Biochemist: The target is Wag31, a cell wall synthesis protein from Mycobacteriaceae: MGDGELTAEDLRNVTFEKPPWGKRGYDEKSVQDFVALAARRLDGRGHLSAEDVRAVRFNKPPFGKRGFDEQQVDALLDDIAAAIADLDA

The starting nanobody, numbered sequentially along its chain, is: QVQLVESGGGLVQPGGSLRLSCAASGSTSNVKLMGWYRQAPGEQRESVASMFGETLPIYADSVKGRFTISRDNAKNTVALQMNSLKPEDTAVYYCHALDIYGGRTTDYWGQGTQVTVSS

This is the structural model for those sequences.
């Protein structure tokens, strides 16, 4: 679709890198679960708001796991919040 | 497979309170969101309040500040405290659970409990 229009399909295909060496990111399963919820909202289901997206918090990964890079996840959350705000506008 | 059983509906005067409860059983390990939808006669079912995980409540604007959702994952229950009830809150309230596994989502529904707010 057009640039700047985040879709549910975009969310279903998103991938994240591991964090930089020496850092631990966000728990992978927690991020994946939330991204699935956000995709449902972009398909018009539920009431997830931009405010809710900004409020979400993710656990650190289990011991021995590195998780997903925090900066990449945070950037996607910003994009999700913007997309939801556009739907509500 | 998830089974949901609601309780707590009834008749109340405007300004009153009710507490709905819902228990989930079955294969609940991937139930990531539990909450409540409602449907008034002749209207579509609408989301009221949901809890994602244990820490993110999500409310429809029409109930914010009046309704409070809580979730007890150890007991697989969700509750909805409804205060300052209005006639427009009259509806059948359905417990809802969302199973999220591998990016796929499945909705489960309870049988519903009637809430009537009448002057």

Structural biologist: All the structures and outcomes here are computed predictions, and none has been tested experimentally.

Biochemist: Does changing the binder's tyrosine 59 to glutamine and histidine 96 to glutamine favour binding or disfavour it?

Structural biologist: The pair is predicted to favour it, and this design becomes the parent for the next step. Position 59 in CDR2 makes no lasting contact either way, and position 96 in CDR3 only grazes target Arg40 before and after. The contacts don't explain the gain.

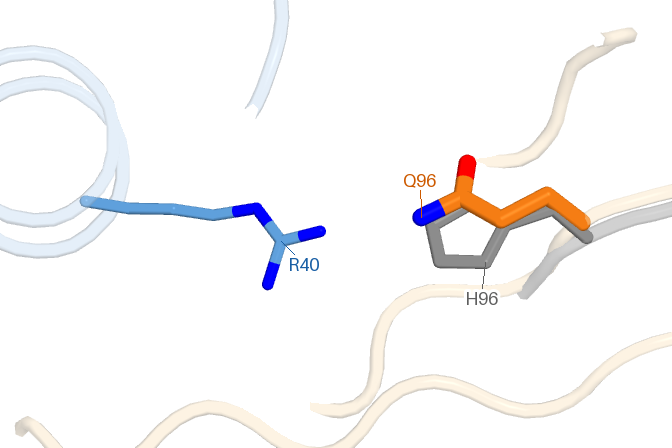
Histidine 96 to glutamine near target Arg40, with the old side chain gray, the new one orange and target residues blue. Each close-up shows one of several predicted models, with close polar atoms joined by dashes; some don't hold up in repeat predictions, and the text doesn't count them.

Biochemist: Do isoleucine 100 to threonine and glycine 103 to alanine make it bind better?

Structural biologist: No, predicted binding is far worse, so the parent stays. In its CDR3, Ile100 rests against target Asp33 and Gly103 brushes Ala36. The variant cannot be placed reliably on the target, and neither change can be blamed alone.

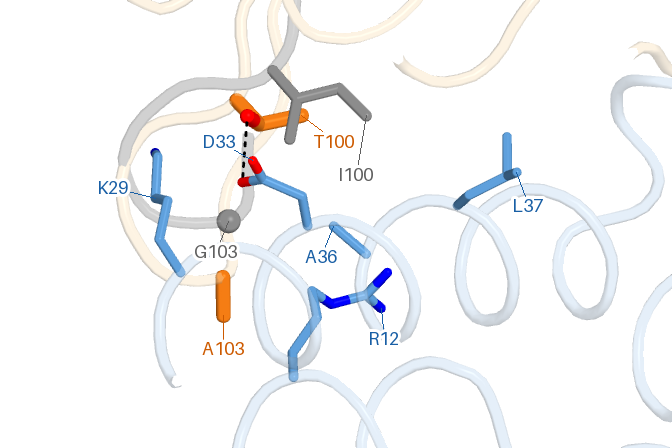
Isoleucine 100 to threonine and glycine 103 to alanine, with target Lys29, Asp33, Ala36 and Leu37.

Biochemist: Is affinity intact after leucine 56 to tyrosine, glycine 103 to threonine, threonine 105 to serine and aspartate 107 to serine?

Structural biologist: No, predicted affinity drops steeply, with no dependable binding arrangement. The parent's Leu56 lies against target Phe34, Ala55 and Val56, while Thr105 hydrogen-bonds to target Arg40 and Asp107 forms a salt bridge with it. Serine cannot supply that charge, which may be part of the loss.

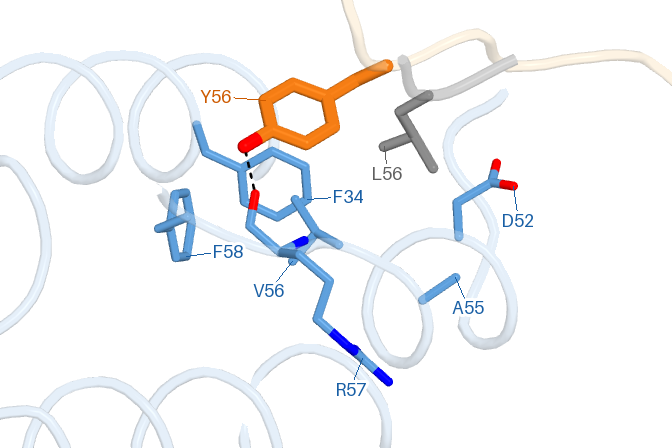
Leucine 56 to tyrosine, with target Phe34, Asp52, Ala55 and Val56.

Biochemist: Is binding worse or better with threonine 105 to lysine?

Structural biologist: Much worse in the prediction, and the binding position becomes uncertain. Thr105 both nestles against target Arg40 and hydrogen-bonds to it. A long lysine probably spoils that compact fit, besides bringing a positive charge up to an arginine.

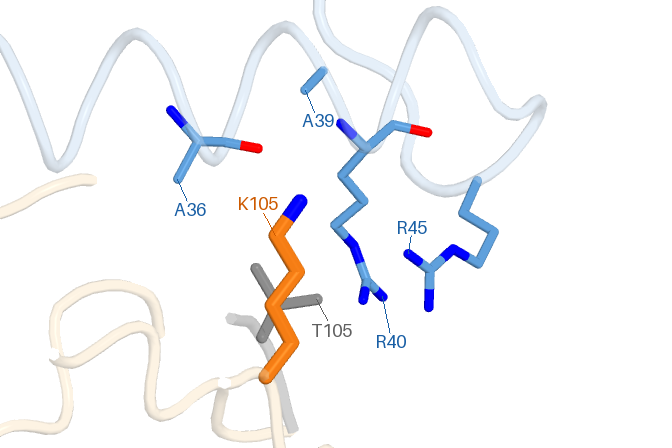
Threonine 105 to lysine, laid onto the parent's pose, with target Arg40 and Arg45.

Biochemist: What happens with leucine 33 to phenylalanine, serine 50 to glycine, leucine 56 to proline and threonine 105 to valine?

Structural biologist: Predicted binding deteriorates badly, leaving no trustworthy complex. The parent's Leu33 in CDR1 touches target Leu37, and its Ser50 hydrogen-bonds to target His47. Glycine and valine remove the hydrogen-bonding hydroxyls at 50 and 105, and proline constrains CDR2. Any of the four could contribute.

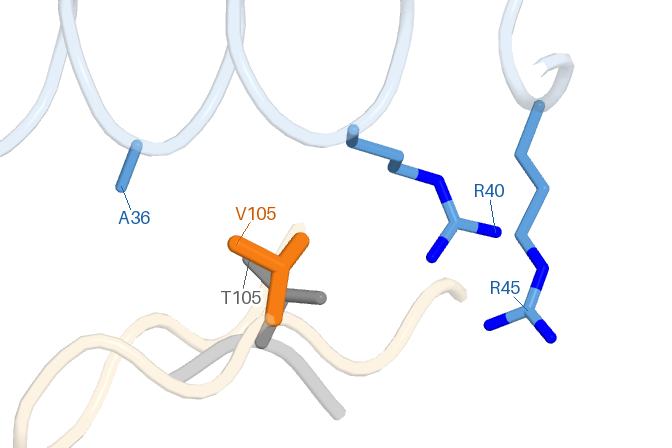
Threonine 105 to valine, with target Ala36, Arg40 and Arg45.

Biochemist: After lysine 32 to glutamate and aspartate 107 to tryptophan, does the binder attach better?

Structural biologist: No, it is predicted to attach far less well, in no clear orientation. Lys32 in CDR1 pairs with target Asp33, despite the like charge of target Lys29 nearby. Glutamate would face Asp33 with another acid, and tryptophan gives up the salt bridge to target Arg40.

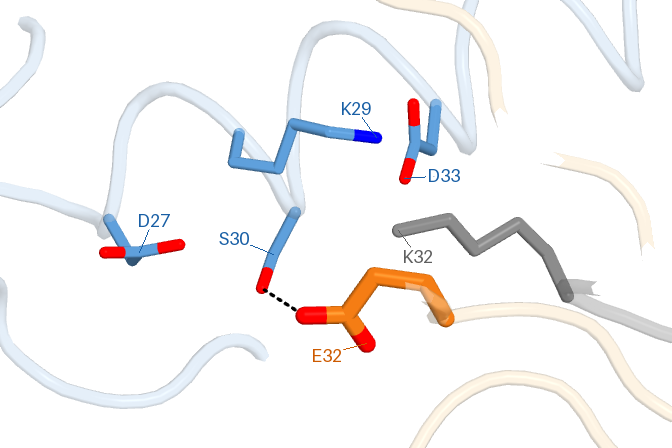
Lysine 32 to glutamate, with target Asp27, Lys29, Ser30 and Asp33.

Biochemist: Does aspartate 107 to glutamine, alone, favour binding or disfavour it?

Structural biologist: It strongly disfavours predicted binding, and the variant has no reliable placement. Glutamine is polar but neutral, so it cannot keep the salt bridge to target Arg40. I infer that the negative charge matters here.

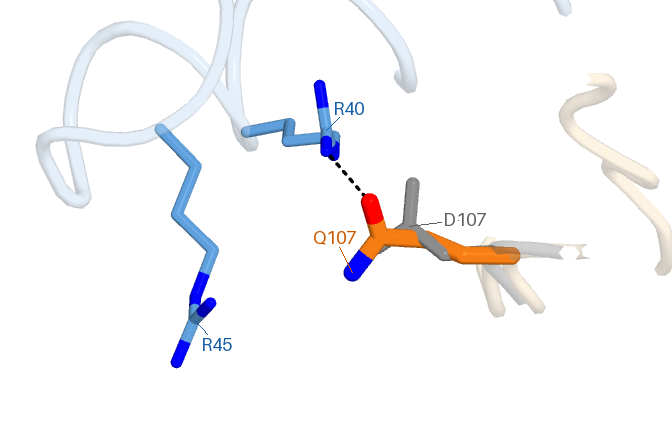
Aspartate 107 to glutamine, with target Arg40 and Arg45.

Biochemist: Does glycine 103 to phenylalanine make it bind better?

Structural biologist: Yes, predicted binding goes up, and this is the new parent. Glycine only skims target Ala36, whereas the ring settles against Leu11, Arg12, Val35, Ala36 and Ala39, a largely nonpolar patch on the target's helices. Burying that patch probably explains the gain. The binder's Thr105 also adds a hydrogen bond to target Arg45, while its Ile100 leaves target Asp33.

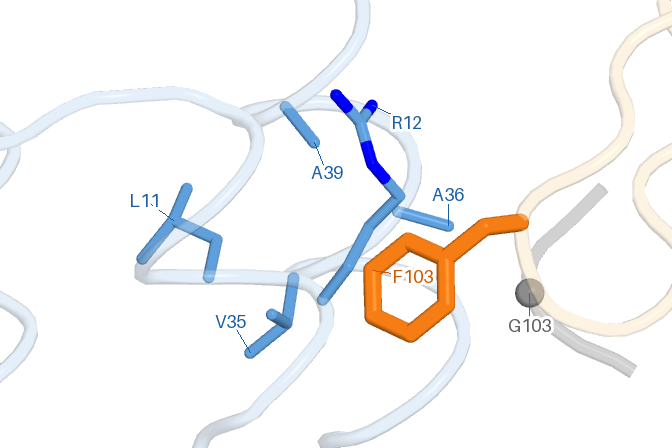
Glycine 103 to phenylalanine, with target Leu11, Arg12, Val35, Ala36 and Ala39.

Biochemist: Is affinity intact with phenylalanine 103 to glycine and threonine 105 to glutamate?

Structural biologist: No, computed affinity falls a long way. Glu105 forms a salt bridge with target Arg40 in place of threonine's hydrogen bonds, and Ile100 now meets target Ala36, but all the ring's contacts vanish. The additions apparently don't cover the losses.

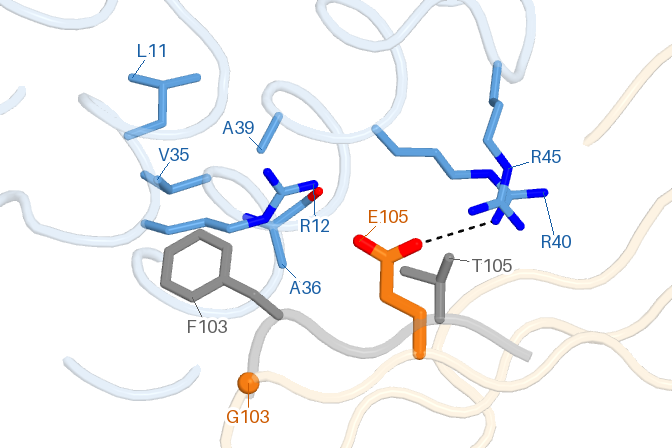
Phenylalanine 103 to glycine and threonine 105 to glutamate, with target Leu11, Val35, Ala36, Arg40 and Arg45.

Biochemist: Is binding worse or better with proline 57 to aspartate?

Structural biologist: Neither; predicted binding is about the same, and the parent stays. Both side chains make only glancing contact with target Asp52, so this CDR2 position seems to contribute little.

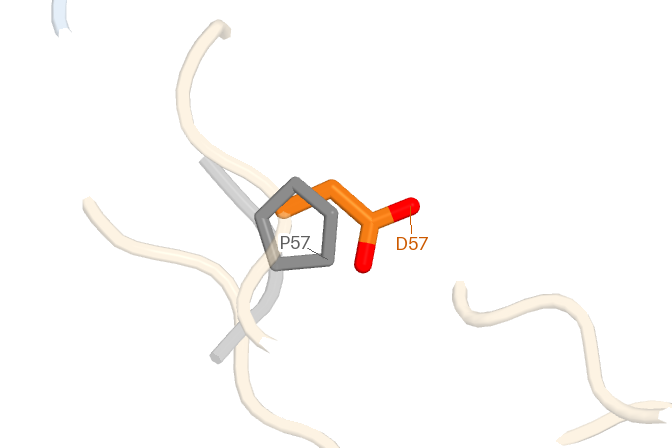
Proline 57 to aspartate, with no target residue close enough to be drawn.

Biochemist: What happens with leucine 56 to tryptophan and threonine 105 to glutamate?

Structural biologist: Predicted binding deteriorates sharply. Glu105 forms salt bridges with target Arg12, Arg40 and Arg45, but comes close to the like charge of Asp43. Trp56 trades target Ala55 for Phe34. Elsewhere, the binder gains contacts around target Arg40, Gly46 and His47, yet its Lys64 loses a salt bridge to target Glu51, its Ile58 leaves Asp52 and its Phe103 leaves Leu11. The interface seems to shift, and extra salt bridges don't ensure a better fit.

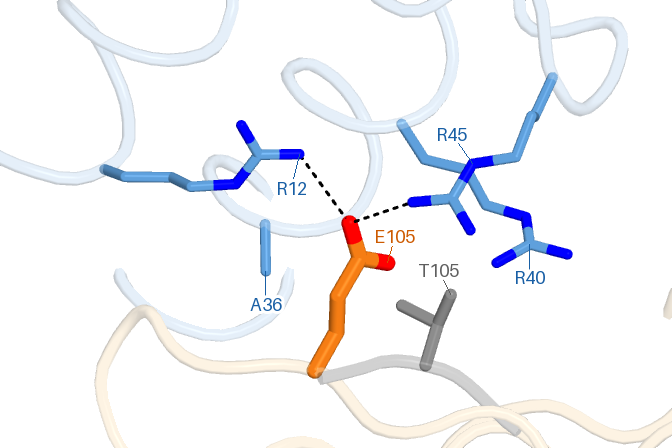
Threonine 105 to glutamate, with target Arg12, Arg40 and Arg45.

Biochemist: After asparagine 30 to glutamate and threonine 105 to arginine, does it attach better?

Structural biologist: No, far less well in the prediction, with no convincing complex. Asn30 in CDR1 has no persistent contact, so I suspect position 105. Arginine there would crowd target Arg40 and Arg45, echoing the lysine result.

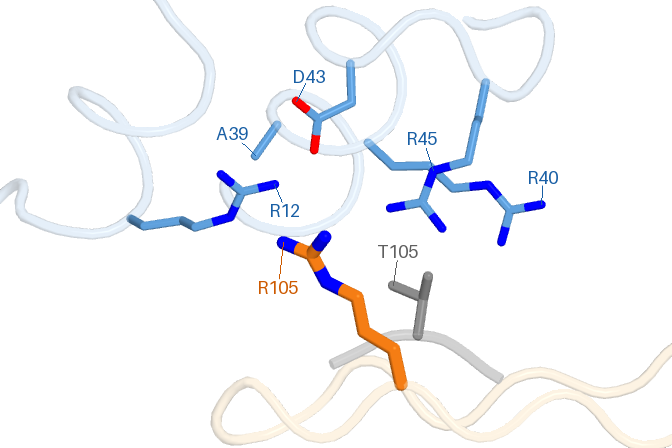
Threonine 105 to arginine, with target Arg12, Arg40, Asp43 and Arg45.

Biochemist: Does phenylalanine 52 to leucine favour binding or disfavour it?

Structural biologist: It is predicted to disfavour it heavily. The CDR2 ring spans Asp33, Phe34 and Leu37 on a target helix, while leucine reaches only Phe34. The binder's Leu56 also moves from target Ala55 to Phe34. Being hydrophobic seems insufficient here without the ring's breadth.

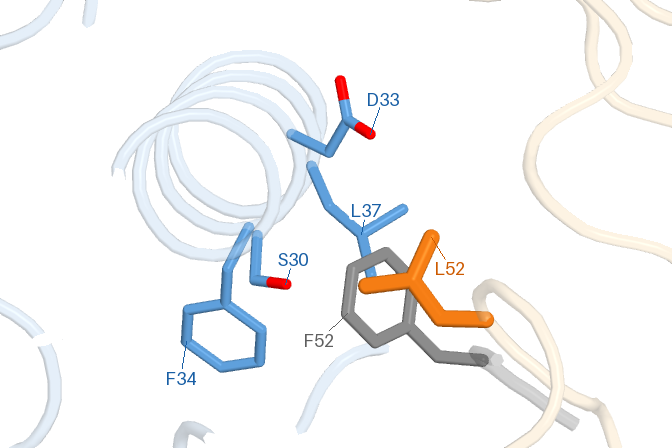
Phenylalanine 52 to leucine, with target Asp33, Phe34 and Leu37.

Biochemist: Do lysine 32 to asparagine and leucine 98 to tyrosine make it bind better?

Structural biologist: No, modelled binding is much worse. Asn32 still touches target Asp33 but cannot form the salt bridge, and Tyr98 leans on target Arg40 as leucine does. The bridge from binder Lys64 to target Glu51 also goes. Lost charge pairing is a plausible cause, though tyrosine's bulk may contribute.

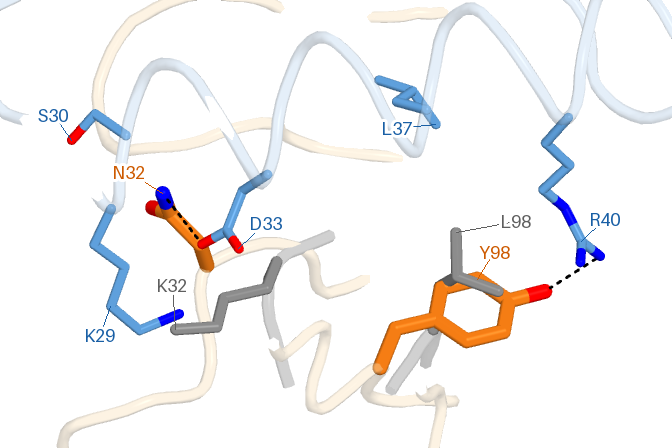
Lysine 32 to asparagine and leucine 98 to tyrosine, with target Lys29, Asp33, Leu37 and Arg40.

Biochemist: Is affinity intact after threonine 55 to valine, proline 57 to aspartate, aspartate 99 to glutamate and tyrosine 101 to leucine?

Structural biologist: Predicted affinity actually increases, and all four enter the parent. Thr55 has no stable contact, but Val55 sits against the target's loop residues Val56, Arg57 and Phe58, with a backbone-to-backbone hydrogen bond to Arg57. Swapping a hydroxyl for a methyl may let CDR2 settle there. The other three new residues make no lasting contact, so valine is the likeliest contributor, though it isn't tested alone.

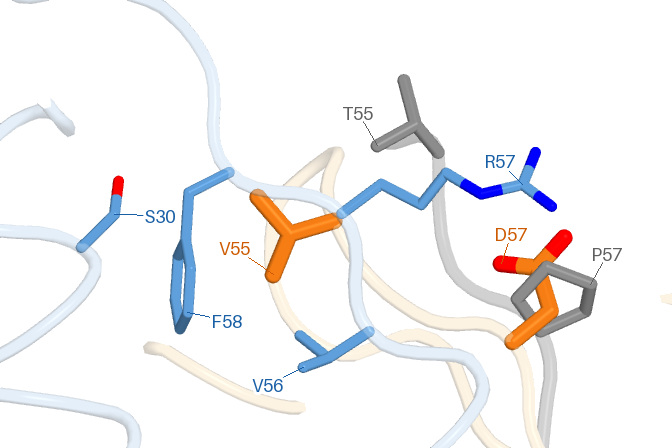
Threonine 55 to valine and proline 57 to aspartate, with the old binder laid onto the new pose beside target Val56, Arg57 and Phe58.

Biochemist: Is binding worse or better with phenylalanine 52 to tyrosine, leucine 56 to aspartate, phenylalanine 103 to valine and aspartate 107 to glutamine?

Structural biologist: Far worse, as predicted, with no reliable docking. Binder Asp56 would put an acid beside target Asp52, and Val103 would cover less of the nonpolar patch. Gln107, already costly alone, gives up salt bridges that now reach both target Arg40 and Arg45.

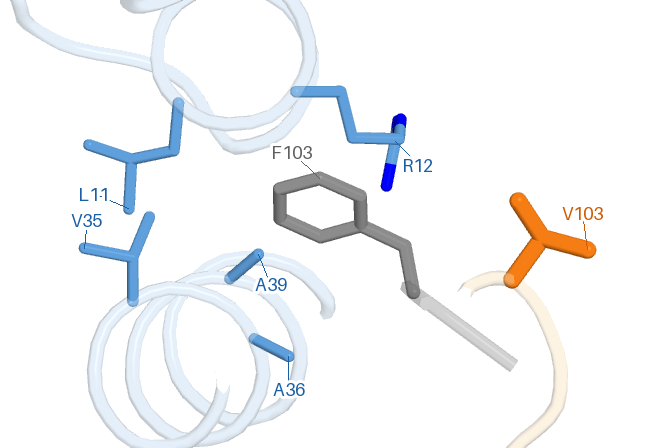
Phenylalanine 103 to valine, laid onto the parent's pose, with target Leu11, Arg12, Val35, Ala36 and Ala39.

Biochemist: What happens with lysine 32 to asparagine, valine 55 to threonine, phenylalanine 103 to tyrosine and aspartate 107 to isoleucine?

Structural biologist: Predicted binding deteriorates greatly, and the arrangement is uncertain. The binder loses the charges that pair with target Asp33, Arg40 and Arg45, and gains hydroxyls at two nonpolar contacts. Their separate costs are unknown.

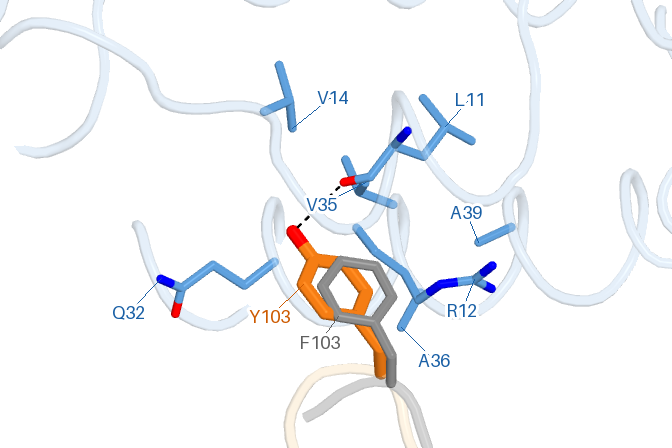
Phenylalanine 103 to tyrosine, with target Leu11, Arg12, Val35, Ala36 and Ala39.

Biochemist: After phenylalanine 52 to tyrosine, valine 55 to tryptophan, glycine 102 to isoleucine and phenylalanine 103 to tyrosine, does it attach better?

Structural biologist: No, it is expected to attach much less well, and no placement is dependable. The parent's Gly102 just brushes target Ala36. All four changes add bulk at the interface, so crowding or buried hydroxyls could be responsible.

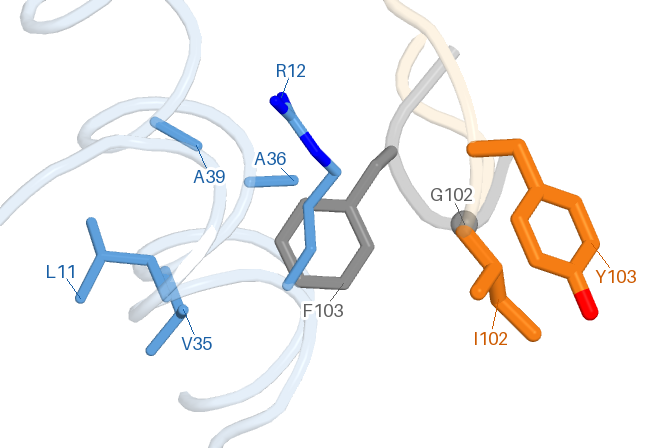
Glycine 102 to isoleucine and phenylalanine 103 to tyrosine, laid onto the parent's pose, with target Leu11, Val35, Ala36 and Ala39.

Biochemist: Which design is best overall?

Structural biologist: The one carrying Val55, Asp57, Gln59, Gln96, Glu99, Leu101 and Phe103. It is predicted to bind far better than the start, with a confidently modelled interface: QVQLVESGGGLVQPGGSLRLSCAASGSTSNVKLMGWYRQAPGEQRESVASMFGEVLDIQADSVKGRFTISRDNAKNTVALQMNSLKPEDTAVYYCQALEILGFRTTDYWGQGTQVTVSS

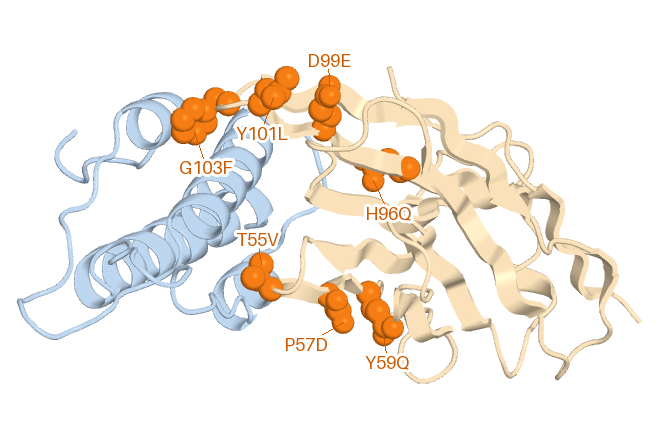
The final complex, with the target pale blue, the binder pale orange and side chains that differ from the start as orange spheres.

Biochemist: What does this target want from a binder?

Structural biologist: The predictions favour phenylalanine at binder position 103, over the target patch around Leu11, Val35 and Ala36, and at 52, across target Phe34 and Leu37. They favour a compact Thr105 and an acidic Asp107 facing target Arg40 and Arg45. Single changes support those four positions.

With less direct evidence, they favour binder Val55 and Leu56 against the target's Ala55 to Phe58 stretch, binder Leu33 and Leu98 against target Leu37 and Arg40 respectively, and lysines at 32 and 64 to pair with target Asp33 and Glu51.

They argue against shrinking the ring at 52, neutralising 107 or putting a long, charged side chain at 105. Even glutamate there, which looks complementary to the arginines, appears only in designs predicted to bind far worse.